Side-chain edits in a nanobody against a YgjP-like metallopeptidase

The target was a YgjP-like metallopeptidase domain-containing protein from the Parcubacteria group.

Target sequence: MEQSARALEKIMGGYTLRVSARARTMRLAVYPDARVVVTTPRLFGQGAIERFVAKHSSWIQRHVEKAHTRTALRVPRGSIPRLKQRALALASARCEHFSRIYGLSYNKITIRAQKTRWGSCSRNGDLSFNYKIAALSQPLAEYIIVHELCHLREMNHSQRFWDLVARTIPAYQKARTELRSVAIFFD

Starting nanobody, numbered sequentially rather than by an antibody scheme: EVQLVESGGGVVQPGRSLRLSCAASGFTISSYDNHWVRQAPGKGLEWIGSIDPAGNTDYNPSLKSLVTISRDDSTNTLYLQMNSLRAEDTAIYYCARVTVNDRRYVLDMYWGKGTLVTVSS

This is the structural model for those sequences.
């Protein structure tokens, strides 16, 4: 039977304390599901972590409140290859559909694992999409796809660009707001 | 490379004063929250106090009358002044920097290797 090393975890008032020898710093984190976790390589004395948490209570409260206003999407680690396949299929089908409506041509589609971007469009007409679009609702994924397609004609976020997006996504402002509130995290 | 190097520790008699230094390199010390923490033998880490970029200090209430934190921006150095030292102040003293990343929803505290203070007759 295989044994795994486990970090010591303890549930405290308002946060979870995790002591992990693999941690190189003490970290306070607010997760997308509003969990507050303190991870440290050393056991702190009584009250020291509680004081650190209390000192940053306003920051914690703001981010817990933000987490409660977000749509949290949990993605199992083993599903990433499947998500990449689905993202490519989704992007290919929707780019073909919308490019015909707009009369636009693109060069190729690439699925990326970028941290901070949903998509991009190069000057050569190369479209890139984050594989996480496969975890979004179809309206949000379509907004991202149309957004990058419209960059084939309007490189800047001018009124002309938004008028172009609105031809197929009239509720694009709602989609922009929803995307800012989406948080995806992996188990 | 970000480094924090504590110095000024040693053996000191009870009732005396001692000033510890923390030399920072790889970052500007006045741009971050900086802290002093300590670890007595057989015990966990204890927070001593902090200084923010504006120079505001905050202290552990149990130590407030005994310690002062200051910073010299021209030498990129953090100081801890300790007065009326007692045997229970024997510890390894660490300086630390807190980095806030609002977009990733994390606060990280990094500390140096520490300097030993022994309060002994």

All structures and binding effects described here were computed, and experiments would be needed to confirm them.

The first step made the edit Y110W in the binder's CDR3, where tyrosine had rested against T25 in a strand of the target. According to the model, Y110W likely enhanced binding, and the variant became the incumbent, the design on which further edits were made. Tryptophan lay against the same threonine, while binder Y105 picked up a contact with target K66. The larger ring may have covered the strand surface more fully.

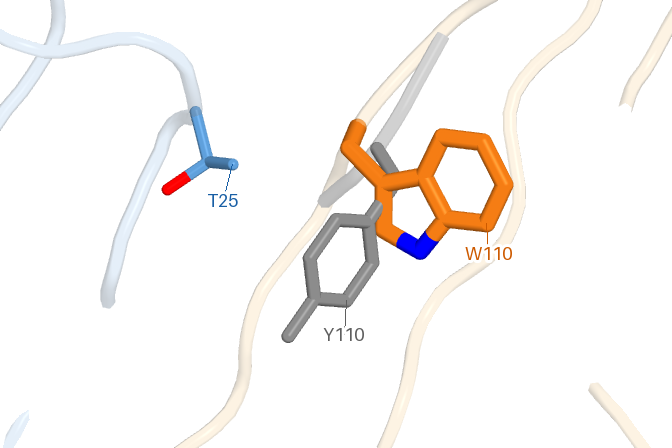
Y110W beside target T25, with the old binder laid onto the new pose, the old side chain in gray, the new one in orange and the target residue in blue. Only one of the repeated predictions is pictured each time, with dashes for its possible hydrogen bonds; only those that persist from model to model count as bonds in the text.

The next edit, V100I, lengthened a CDR3 valine that touched W59 in a target helix. The variant was predicted to behave much like the incumbent, so valine stayed. Isoleucine met the same tryptophan, and the contact between binder Y105 and target K66 disappeared. The extra carbon reached no new partner, which suggested that valine already supplied what this spot could use.

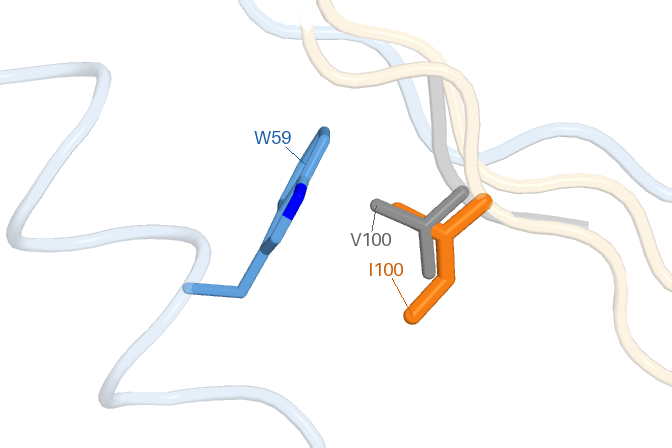
V100I beside target W59.

Y105E placed an acid in CDR3 where tyrosine had lain against target V30, H63, K66 and R70. The tyrosine had also hydrogen-bonded to R70 and paired its backbone with that of V30. Introducing Y105E left the computed affinity essentially unchanged, and the edit was not kept. Glutamate preserved the backbone bond and the H63 contact, gave up the other packing and formed a salt bridge with target R70. The charge pair may have roughly compensated for the missing ring.

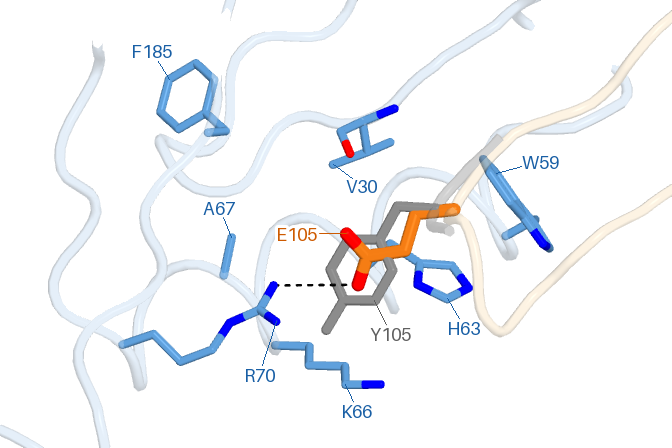
Y105E among target V30, H63, K66, R70 and nearby residues.

The edit M109V shortened a CDR3 methionine that nestled against target M26 and F52 and shared a backbone hydrogen bond with M26. The model indicated that M109V likely diminished binding severely, and methionine was retained. The variant could not be placed reliably on the target, so there were no new contacts to inspect. A plausible explanation was that valine, short and branched close to the backbone, could not fill the hydrophobic space reached by the long, flexible methionine.

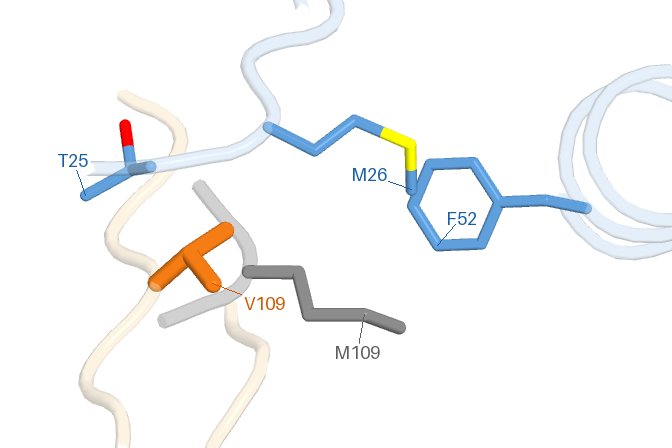
M109V with target T25, M26 and F52, the variant laid onto the earlier design's pose.

One position earlier in CDR3, D108N exchanged an acid for its amide. The aspartate had sat against R27 of the target strand and formed a salt bridge with it. Variant D108N behaved in the prediction as a badly compromised binder and was set aside. Asparagine only grazed target T25, M26 and R27, while binder Y105 lost its contact with target K66 and binder V106 its contact with target A29. Because aspartate and asparagine are nearly the same size, the missing negative charge was the likeliest cause.

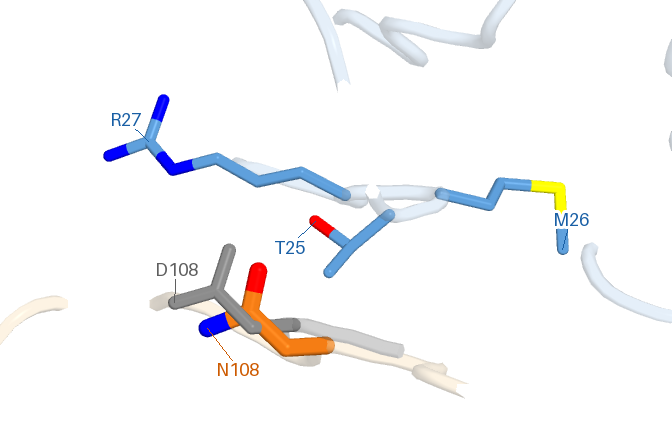
D108N alongside target T25, M26 and R27.

Y105R put a basic residue in place of the tyrosine that contacted target V30, H63, K66 and R70. This edit increased the predicted affinity, and the incumbent now carried Y105R as well as Y110W. Arginine kept the backbone bond to target V30 and lay along V30, P32 and H63, although its charge sat near the similarly charged R70. Elsewhere, binder D102 gained a salt bridge with target R62. That neighboring interaction may have contributed, since the charge pairing at position 105 itself did not explain the gain.

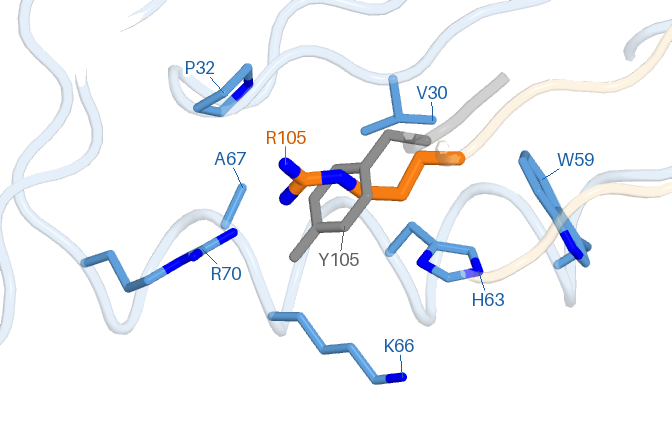
Y105R among target V30, P32, H63, R70 and nearby residues.

The following step, R104W, replaced a CDR3 arginine whose positive charge lay close to that of target R27. By the model's estimate, R104W likely diminished binding, so the incumbent stood. Tryptophan settled against target T116, outside the main binding site. Removing a repulsion might have been expected to help, and the contacts did not show why the variant fared worse.

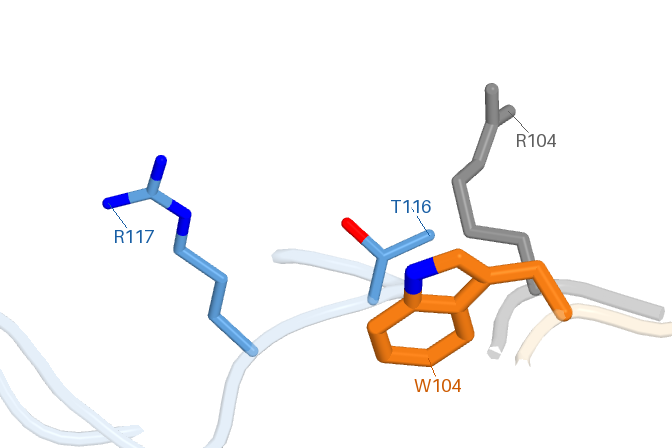
R104W near target T116 and R117, with the old binder laid onto the new pose.

L107K changed a CDR3 leucine that sat among target L28, F52, H56 and W59, with its backbone hydrogen-bonded to L28. The variant was modelled as a far weaker binder and was dropped. No dependable bound arrangement emerged for it. These target residues formed a largely nonpolar pocket between strand and helix, where lysine would probably have had to shed water from its charged tip with no acid to pair with.

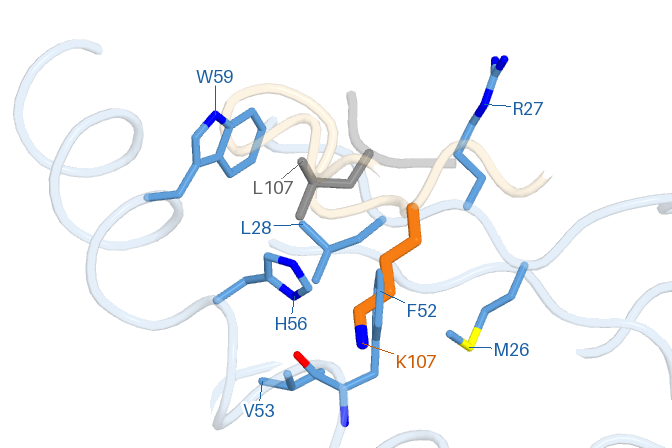
L107K with target L28, F52, H56, W59 and their neighbors, the variant laid onto the earlier design's pose.

L107I exchanged the same leucine, in the same pocket, for its isomer. Introducing L107I raised the computed affinity, and the edit joined Y105R and Y110W in the incumbent. Isoleucine kept the backbone bond and still touched target L28, F52, H56 and W59. Around it, binder D102 came against target H63, binder R105 added a hydrogen bond to the backbone of target V30, and binder D108 reached target T25. Isoleucine branches at the beta carbon and favors an extended backbone, so it may have seated this stretch of CDR3 better along the target strand while keeping the pocket filled.

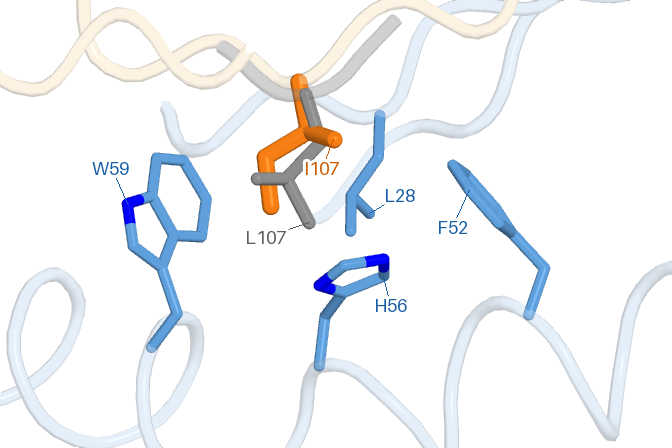
L107I surrounded by target L28, F52, H56 and W59.

The edit V106G removed a CDR3 side chain that lay across R27 and A29 of the target strand. The prediction was that V106G likely weakened binding greatly, and valine remained. Glycine made only glancing contact with target R27, L28, A29 and W59. Binder I107 no longer pressed against target L28, and the contacts that binder D102 and R105 had just gained were lost. New ones, from binder L45 to target R42 and from binder R104 to target R27, apparently did not compensate. Glycine probably both uncovered the strand surface and made the loop too flexible to hold its neighbors in place.

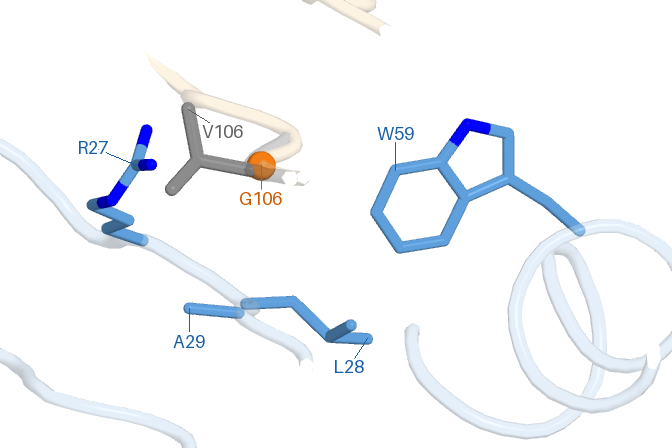
V106G facing target R27, L28, A29 and W59.

In CDR1, D33A trimmed an aspartate that only brushed K55 of the target helix. Variant D33A was computed to be about equivalent to the incumbent and was not carried forward. Alanine had no persistent contact with the target, and hydrogen bonds from binder W111 and G112 to target R24 dropped out at no evident cost. The aspartate had presumably been too loosely engaged with the lysine for its charge to matter.

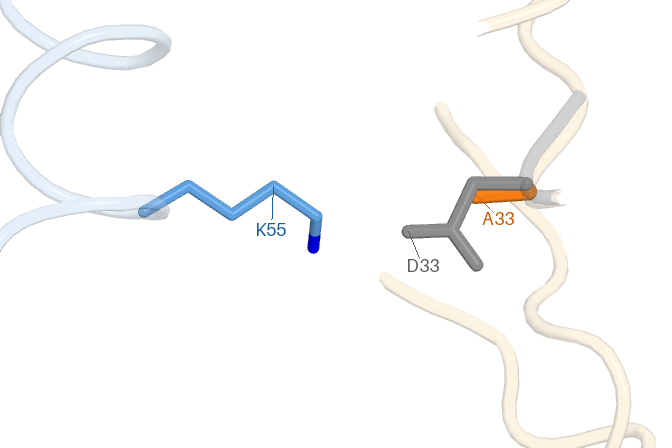
D33A near target K55.

I107N put an amide in place of the isoleucine that contacted target L28, F52, H56 and W59 and paired with the L28 backbone. The edit sharply decreased the predicted affinity, so isoleucine was kept. The model gave no trustworthy placement for this variant. Asparagine is uncharged but polar, and together with the lysine result this suggested that the pocket needed a nonpolar side chain, with neutrality alone being insufficient.

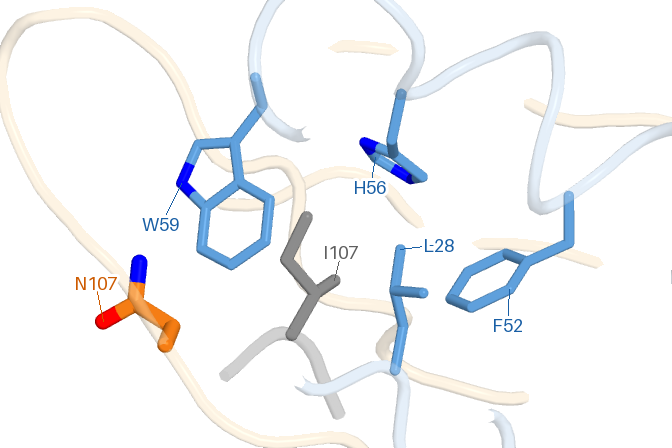
I107N with target L28, F52, H56 and W59, the variant laid onto the earlier design's pose.

R105D reversed the charge of the arginine that hydrogen-bonded to the backbone of target V30, touched V30 and H63, and lay near R70. In the model, R105D likely had little effect on binding, and arginine stayed. Aspartate retained the backbone pairing with target V30, hydrogen-bonded to H63 and formed a salt bridge with K66, while the bridge from binder D102 to target R62 was lost. The position seemed able to trade one set of polar partners for another, with no simple preference for either charge.

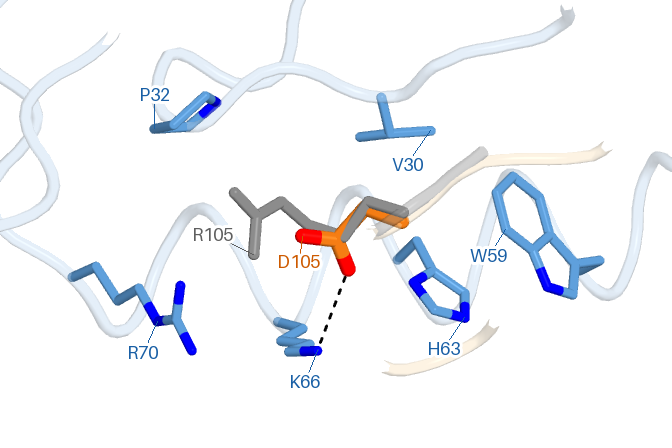
R105D among target V30, H63, K66, R70 and nearby residues.

The edit R104Y substituted tyrosine for the CDR3 arginine that lay near the like charge of target R27. The variant behaved as a binder of about the same predicted strength, leaving the incumbent in place. Tyrosine found no lasting partner on the target. Since neither aromatic replacement helped, repulsion between the arginines was probably a minor burden.

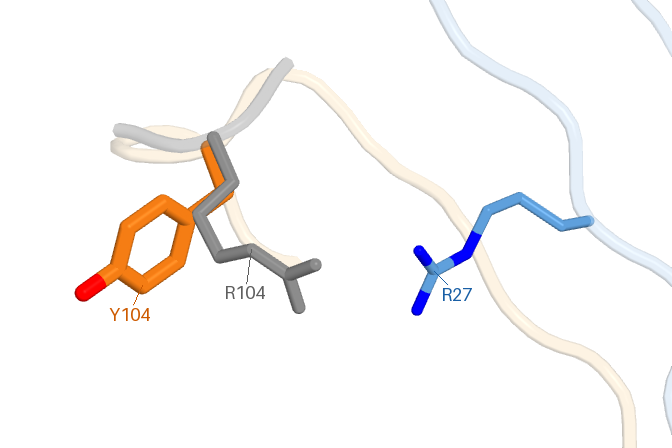
R104Y near target R27.

V106F enlarged the CDR3 valine that rested on target R27 and A29. Introducing V106F left the modelled affinity about where it was, and the edit was not adopted. Phenylalanine covered the same residues. Binder Q39 gained a hydrogen bond to the backbone of target L43, whereas binder D102 lost its packing against target H63 and binder R105 its additional bond to target V30. Taken with the glycine result, this suggested that the position needed a side chain to cover the strand but gained nothing from extra bulk.

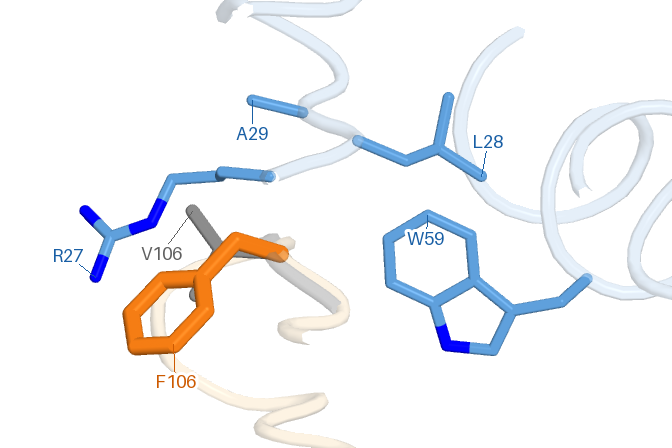
V106F facing target R27, L28, A29 and W59.

The best design overall combined Y105R, L107I and Y110W. It was predicted to bind far better than the starting nanobody, and its interface was modelled with confidence.

Final sequence: EVQLVESGGGVVQPGRSLRLSCAASGFTISSYDNHWVRQAPGKGLEWIGSIDPAGNTDYNPSLKSLVTISRDDSTNTLYLQMNSLRAEDTAIYYCARVTVNDRRRVIDMWWGKGTLVTVSS

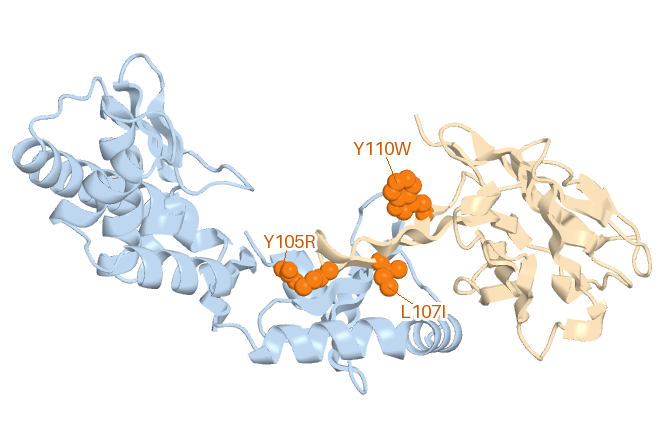
The whole final complex, with the target in pale blue, the binder in pale orange and the side chains changed by Y105R, L107I and Y110W as orange spheres.

The predictions favored a binder whose CDR3 ran alongside the target strand, with backbone hydrogen bonds from binder positions 105, 107 and 109 to target V30, L28 and M26. Framework residue W111 continued this pairing to target R24. Binder L45 met the target loop from L43 to G45, and binder W47, V98, V100 and D102 lined the target's helical surface. Of these supporting positions only 100 was varied, and it accepted valine or isoleucine equally.

The clearest side-chain preferences lay at binder positions 106 to 109. The predictions favored a hydrophobic residue at 106 over target R27 and A29, and a nonpolar one at 107, with isoleucine ahead of leucine, in the pocket formed by target L28, F52, H56 and W59. They also favored a negatively charged aspartate at 108 opposite target R27, and the long methionine at 109 against target M26 and F52. On either side of this core, tryptophan was preferred to tyrosine at 110, and position 105 accepted either charge, with arginine and aspartate doing about equally well. The edits at binder positions 33 and 104 offered no gain. The changes to avoid, on these predictions, were glycine at 106, a polar or charged residue at 107, loss of the charge at 108, a short branched residue at 109 and, less severely, tryptophan at 104.